Substitutions in a minibinder against a CinA C-terminal domain-containing protein

The target was a CinA C-terminal domain-containing protein from Eubacteriales.

Target sequence: MNIEEKVVKKLNEKNMLLTTAESCTAGMIASAIVNVSGASNVFHQGYITYCDEAKNSMLNVKKETLKLYKAVSPQTACEMALGALSITDADIAVSVTGVAGPSMEDGKPVGLVYIGVASKRASGYAATFDETSRITDVKKYEEVYQHCKDQEVLYAVDNNIVIVRKNMFEGDRGAIREKACKEALDMIYTYIKAVDIY

Starting sequence of the 80-residue minibinder: SMSAKEARDLARKIMIGVAQADSKEEIRNLAKLARERGFTADLTIEDYPDGTREVFLDLVYELESGEKLPFAAYVLRKVQ

Predicted complex (target, then binder):
Amino acid sequence: MNIEEKVVKKLNEKNMLLTTAESCTAGMIASAIVNVSGASNVFHQGYITYCDEAKNSMLNVKKETLKLYKAVSPQTACEMALGALSITDADIAVSVTGVAGPSMEDGKPVGLVYIGVASKRASGYAATFDETSRITDVKKYEEVYQHCKDQEVLYAVDNNIVIVRKNMFEGDRGAIREKACKEALDMIYTYIKAVDIY
Amino acid sequence: SMSAKEARDLARKIMIGVAQADSKEEIRNLAKLARERGFTADLTIEDYPDGTREVFLDLVYELESGEKLPFAAYVLRKVQ
Repeated sequence: MNIEEKVVKKLNEKNMLLTTAESCTAGMIASAIVNVSGASNVFHQGYITYCDEAKNSMLNVKKETLKLYKAVSPQTACEMALGALSITDADIAVSVTGVAGPSMEDGKPVGLVYIGVASKRASGYAATFDETSRITDVKKYEEVYQHCKDQEVLYAVDNNIVIVRKNMFEGDRGAIREKACKEALDMIYTYIKAVDIY
Repeated sequence: SMSAKEARDLARKIMIGVAQADSKEEIRNLAKLARERGFTADLTIEDYPDGTREVFLDLVYELESGEKLPFAAYVLRKVQ
């Protein structure tokens, strides 16, 4: 059974809806999901946000985030997934933003891809802080990235759990996009399994 | 010893468990589990007067090759 079949089967078993927020994969994840028979039970819509303005207008990615961290960043991947989750009936969202090449983007190397997975499965409520707390949160957020810049970060705020993974994929443009799609599907699958154990 | 995939899958389960935990004792037990399974685990928990709990967990797993796999969780939630 291929990875997209595993994802659809698991989503069906859990009665969960998936949505997608794709940049460099430009719909490959959505396409892989709908190739599976019965996908309409687990997938209602997906988003292709191929420029900064689309990320802001469609998914509510903050202009400040795009200005400070650029489109290819863990902060943008996080907000893309949360945005897609917030505007749909989905239980889980996947985001992909990265550099497929052949040229670098915003000083970021070819093959750099951030993949986020978010769900509404956090226990309790995320705190909303005043401006002072937001400054503290940004500093802690950057500390977390400094410790885990090469692997994976979980961020749980506002009743959502978001996991963002930094990937460095090799190959030409097509290979990078294909690898990003496969990794995104694997992350969805393992995320769904991990959320259930608690 | 775990493979890279096994370490990553376990780290995810522990981090999600920390995000969903209702008590500090449960969070500390998850960090202890990580250490028992071979992770280096650094845990910080702070409770604020407004009822907010802030949790930072830093996990590192060293593969037999010597490669280190770092993971981090940051959790900010209302606990009352």

All structures and all effects on binding described here were computed, and none was measured.

1. D9A made no appreciable difference to predicted binding, and the starting design remained the running best. In the binder's first helix, D9 only grazed the target's T190, and alanine did the same. A few contacts appeared elsewhere, including a backbone hydrogen bond from binder P70 to target E152, without any net benefit. The carboxylate seemed to contribute little at this peripheral position.

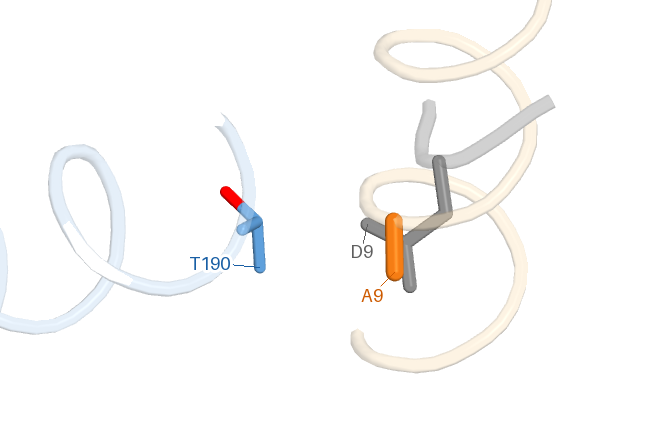
D9A beside target T190, with the old side chain in gray, the new one in orange and the target in blue. Dashes in these pictures mark polar contacts in a single prediction; only those that persist from model to model count as bonds in the text.

2. When A73I was introduced, the computed verdict was a severe impairment, and the variant was dropped. A73 lay in the binder's third strand and packed against target L154, while its neighbors A72 and Y74 made backbone hydrogen bonds to the target's strand. With isoleucine, the binder could no longer be placed reliably on the target, so there were no new contacts to interpret. Strand pairing fixes how far apart two backbones sit, and a bulky, branched side chain probably did not fit where a methyl group had.

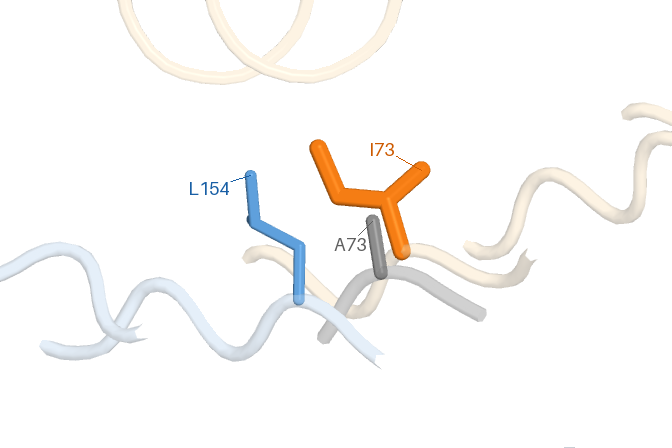
A73I, shown with target L154.

3. Modelling A19G suggested poorer binding, so the starting design stood. A19, in the first helix, rested its methyl group on the target's L154 and I161. Glycine made only glancing contact with these and with R121 and A156. A new salt bridge between binder D22 and target R121 did not make up the difference. The substitution likely left a gap over a hydrophobic patch, and glycine's flexibility may also have loosened the helix.

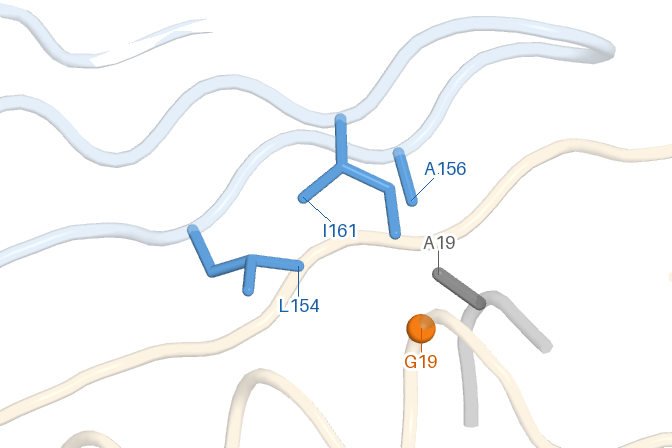
A19G, shown with target L154, A156 and I161.

4. The likely effect of R12Q, as modelled, was that binding became neither stronger nor weaker, and arginine was retained. From the first helix, R12 packed against and formed a salt bridge with target E152 and hydrogen-bonded to T190, but it also sat near the like charge of R165. Glutamine gave up the salt bridge, packed against I163 and T190, and hydrogen-bonded to R165. This looked like an even trade, in which an attraction was lost but a repulsion was replaced by a favorable polar contact.

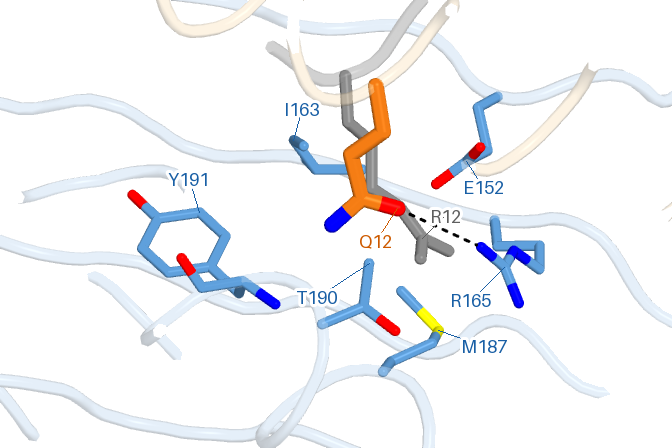
R12Q among target E152, I163, R165, M187, T190 and Y191.

5. L69E was expected to improve binding, and this variant became the running best. The leucine, in the third strand, had only brushed target Q151, and the glutamate only brushed R165, so direct contacts explained little of the gain. Electrostatics offered a plausible reason. The binder's R8 and R12 both lay near the target's R165, and a carboxylate close by could ease that crowding of positive charge.

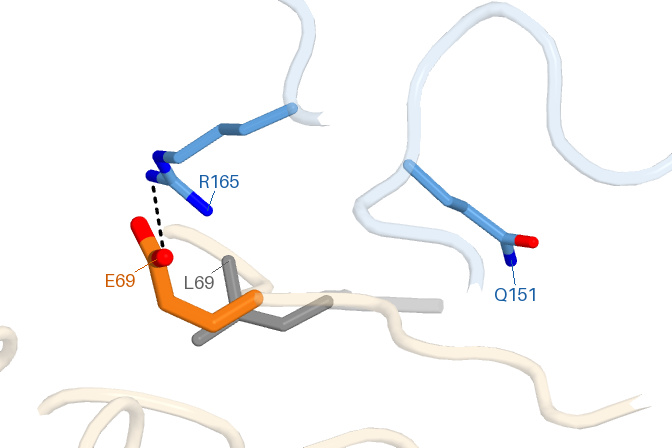
L69E, shown with target Q151 and R165.

6. For L76W, the predicted change in binding was negligible, and the L69E design remained the running best. Farther along the third strand, L76 packed against the target's I135 and V157 and made a backbone hydrogen bond with A156. Tryptophan kept the contacts with V157 and A156, lost the one with I135 and added a backbone hydrogen bond with D158. This end of the strand apparently had room for a large ring but offered no net reward for it.

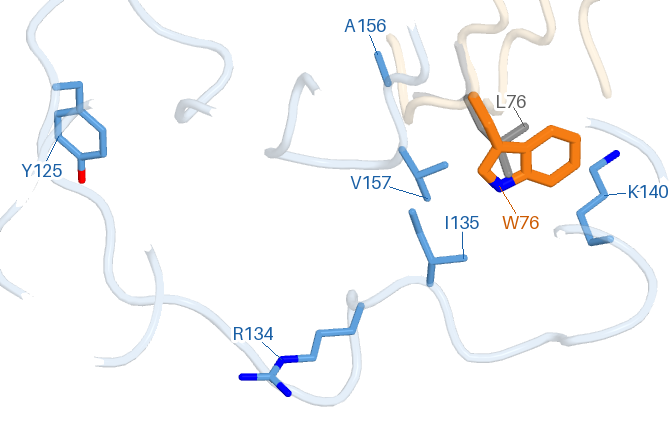
L76W among target Y125, R134, I135, K140, A156 and V157.

7. With R12K in place, the computed verdict was weaker binding, and the variant was set aside. Lysine preserved the salt bridge to target E152 and the hydrogen bond to T190, but it packed against I163 and T190 where arginine had packed against E152 and M187. Binder A19 also lost a backbone hydrogen bond to target R121. Positive charge alone was evidently not enough. Arginine's flat guanidinium group and glutamine's amide both offer a planar, polar tip on a long stalk, which may suit this site better than lysine's compact amino group.

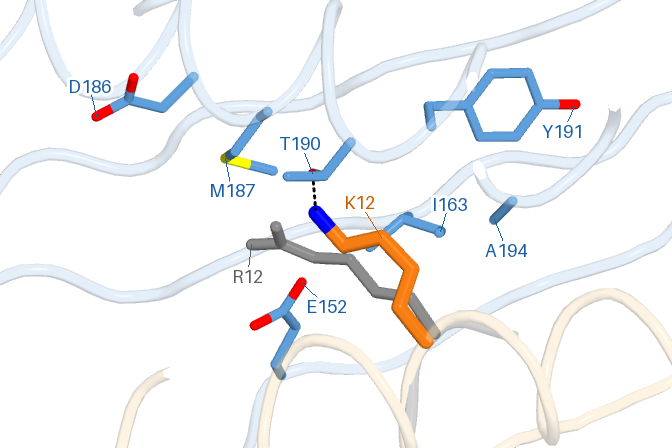
R12K among target E152, I163, D186, M187, T190, Y191 and A194.

8. Evaluating M15L suggested poorer binding in the model, so methionine stayed. Both side chains reached from the first helix to pack against target L154, and the contacts gave no clear explanation. One possibility was shape, since the slender, flexible methionine can settle around a neighboring side chain in ways that the forked leucine cannot.

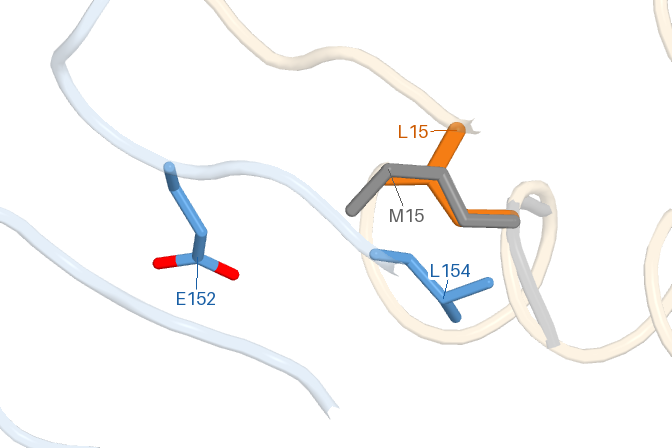
M15L, shown with target E152 and L154.

9. The likely effect of R12L was a fall in predicted binding, and the running best was unchanged. Leucine packed against the target's I163 and T190, as glutamine and lysine had, but could make neither the salt bridge to E152 nor the hydrogen bond to T190. Binder I16 lost its packing against I163, and a new salt bridge from binder R8 to target D186 did not compensate. Hydrophobic contact alone seemed a poor match for a site ringed by charged and polar groups.

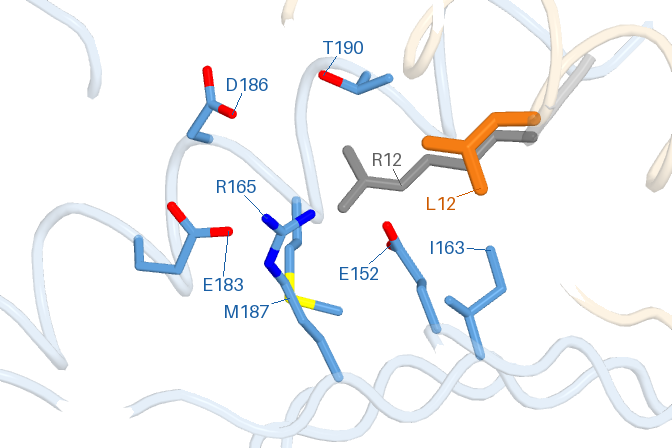
R12L among target E152, I163, R165, E183, D186, M187 and T190.

10. F71K was expected to weaken binding drastically and was not carried forward. F71 sat in the third strand and laid its ring against target E152. Lysine might have paired with that glutamate, but the prediction yielded no trustworthy arrangement of the complex. The ring may have been needed to support the paired strand or the binder's own core, and another positive charge in the neighborhood of target R165 may have added to the cost.

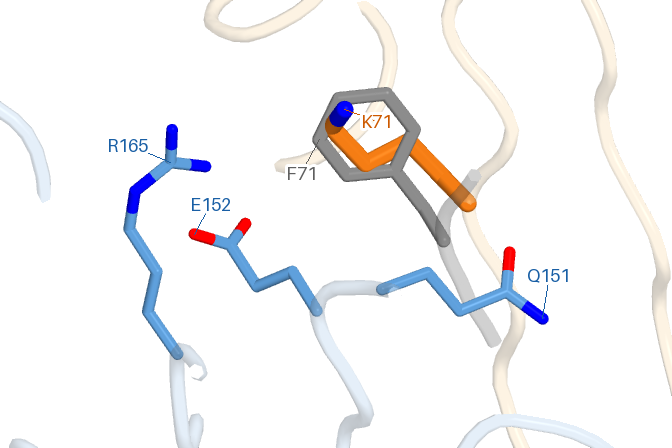
F71K, shown with target Q151, E152 and R165.

11. For Y48F, the predicted change in binding was an increase, and the substitution joined L69E in the running best. In the binder's first strand, tyrosine had made only marginal contact with target R134, whereas phenylalanine packed against it. Removing the hydroxyl perhaps let the ring lie more snugly along the arginine side chain. The gain came despite the loss of the backbone hydrogen bond between binder A19 and target R121.

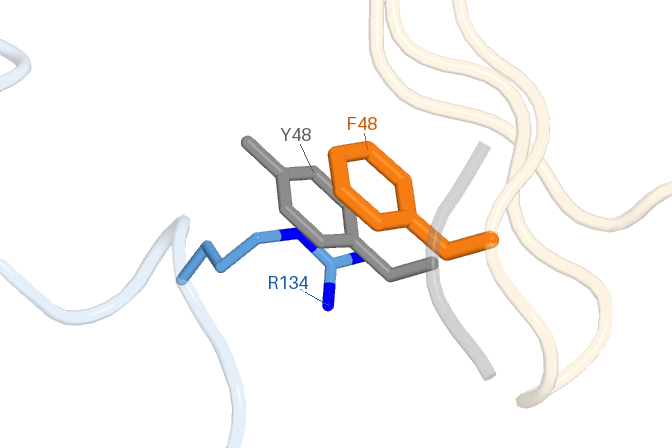
Y48F beside target R134.

12. When R12N was introduced, the computed verdict was a large impairment, and arginine was kept. In the running best, R12 now formed salt bridges with the target's E152, E183 and D186, besides packing against M187 and hydrogen-bonding to T190. Asparagine managed only a hydrogen bond to E152 and packing against T190. Elsewhere, binder A19 lost its packing on L154 and binder Y74 lost its packing on K140 and V157, although R8 and D9 found new salt bridges. Glutamine carries the same amide and had been tolerated, albeit in the starting design, so asparagine's shorter reach was the probable fault.

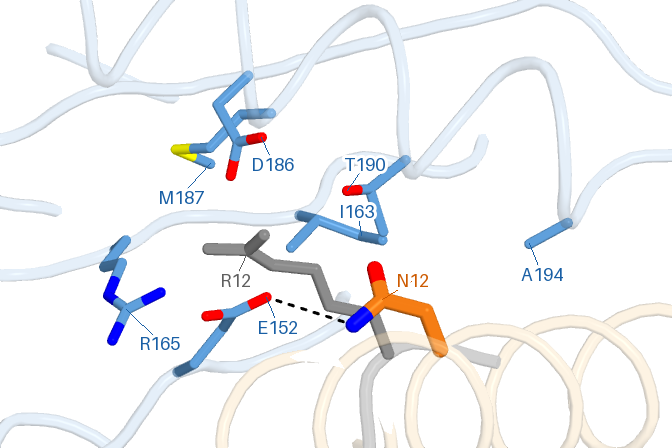
R12N among target E152, I163, R165, D186, M187, T190 and A194.

13. Modelling E54I suggested much poorer binding, and the variant was discarded. E54, in the second strand, was only just in contact with target K140, and isoleucine was only just in contact with D137. Binder L76 lost its packing against target I135, while A72 gained packing against V153. These modest shifts did not account for so large a drop. The glutamate may have supplied a longer-range attraction to the lysine, or helped the binder's own sheet hold its shape.

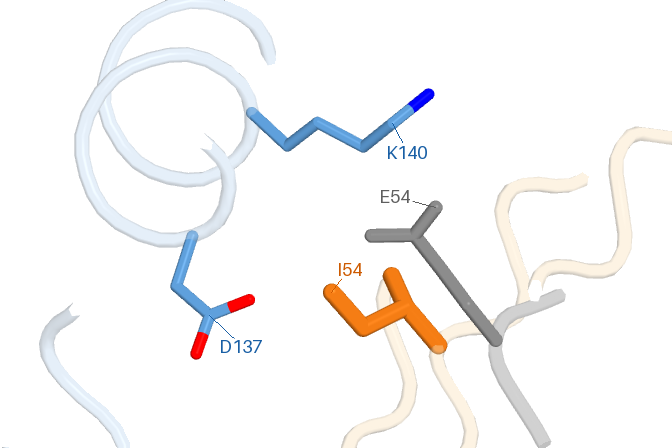
E54I, shown with target D137 and K140.

14. The likely effect of R12T, by computation, was weaker binding, so the running best again kept its arginine. Threonine packed only against target T190 and made none of arginine's salt bridges. The binder's I16, A19 and Y74 lost their packing against I163, L154 and V157, respectively, and new contacts from its R8 and D9 did not offset this. As with asparagine, a short side chain seemed unable to span the site, although the contacts did not show why threonine cost less.

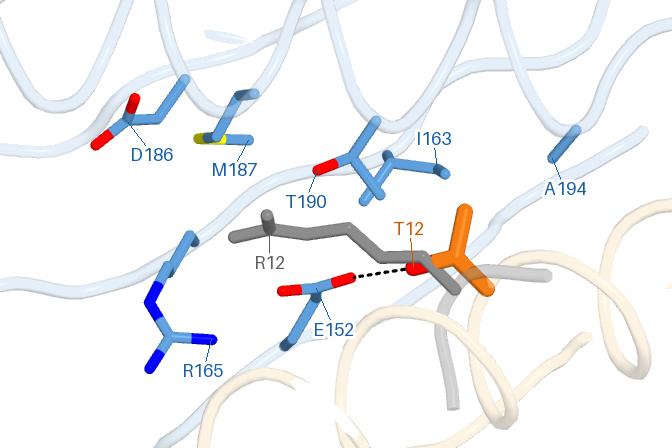
R12T among target E152, I163, R165, D186, M187, T190 and A194.

15. P70Y was expected to strengthen binding and was added to the running best. In the third strand, proline had simply packed against target Q151. Tyrosine packed against the target's K149 and D150 and made backbone hydrogen bonds with Q151 and E152, while binder A72 and Y74 lost their packing against C148 and K140, respectively. Proline has no backbone NH to donate, so replacing it plausibly let the strand pairing extend, with the aromatic ring covering the adjacent target loop.

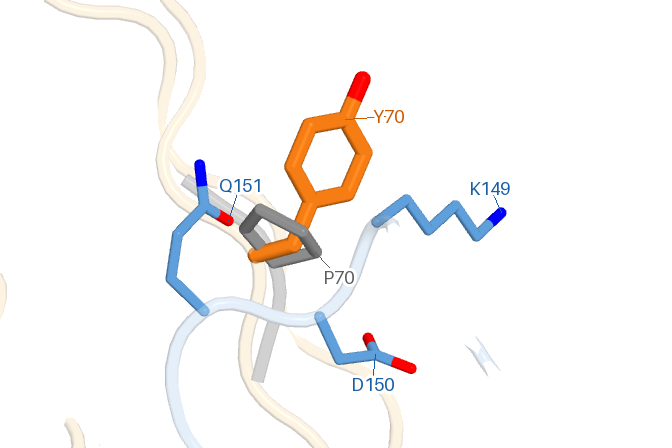
P70Y, shown with target K149, D150 and Q151.

The best design overall carried Y48F+L69E+P70Y and was predicted to bind far better than the starting design. In its confidently modelled interface, binder E69 formed a salt bridge with target R165, which supported the electrostatic reading of that substitution. The packing of F48 against target R134, however, was no longer evident.

Final sequence: SMSAKEARDLARKIMIGVAQADSKEEIRNLAKLARERGFTADLTIEDFPDGTREVFLDLVYELESGEKEYFAAYVLRKVQ

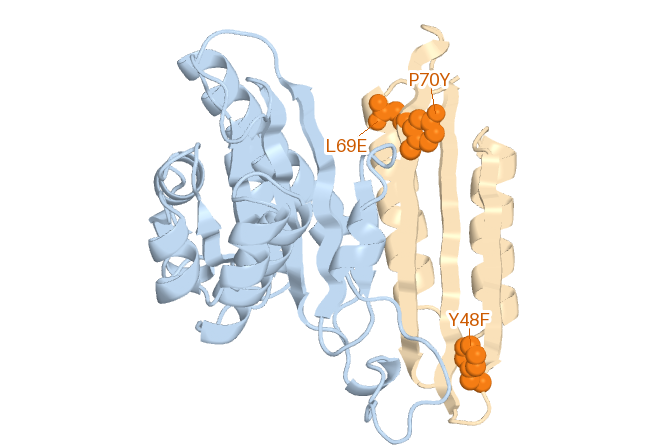
The final complex, with the target in pale blue, the binder in pale orange and the side chains that differ from the start as orange spheres.

Against this target, the predictions favored a binder that paired a strand with the target's Q151 to A156 and laid a helix alongside. The backbone hydrogen bonds came from binder positions 70, 72, 74 and 76. Along that strand, the models preferred an acid at 69 near target R165, tyrosine over proline at 70, phenylalanine at 71 and a small alanine at 73, while 76 accepted either leucine or tryptophan. Y74, never varied, packed against the target's K139, V144, Y155 and V157.

On the helix, the predictions favored methionine at 15 and alanine at 19 over target L154, with the unvaried I16 covering I163, Y191, A194 and V195. Position 12 called for a long side chain with a planar, polar tip: arginine, or glutamine, which matched it in the starting design. Position 9 tolerated alanine. In the other strands, phenylalanine was preferred at 48 and glutamate at 54. The changes to avoid, by these predictions, were added bulk at 73, lysine at 71, isoleucine at 54, glycine at 19, leucine at 15, and lysine or a short or purely hydrophobic side chain at 12.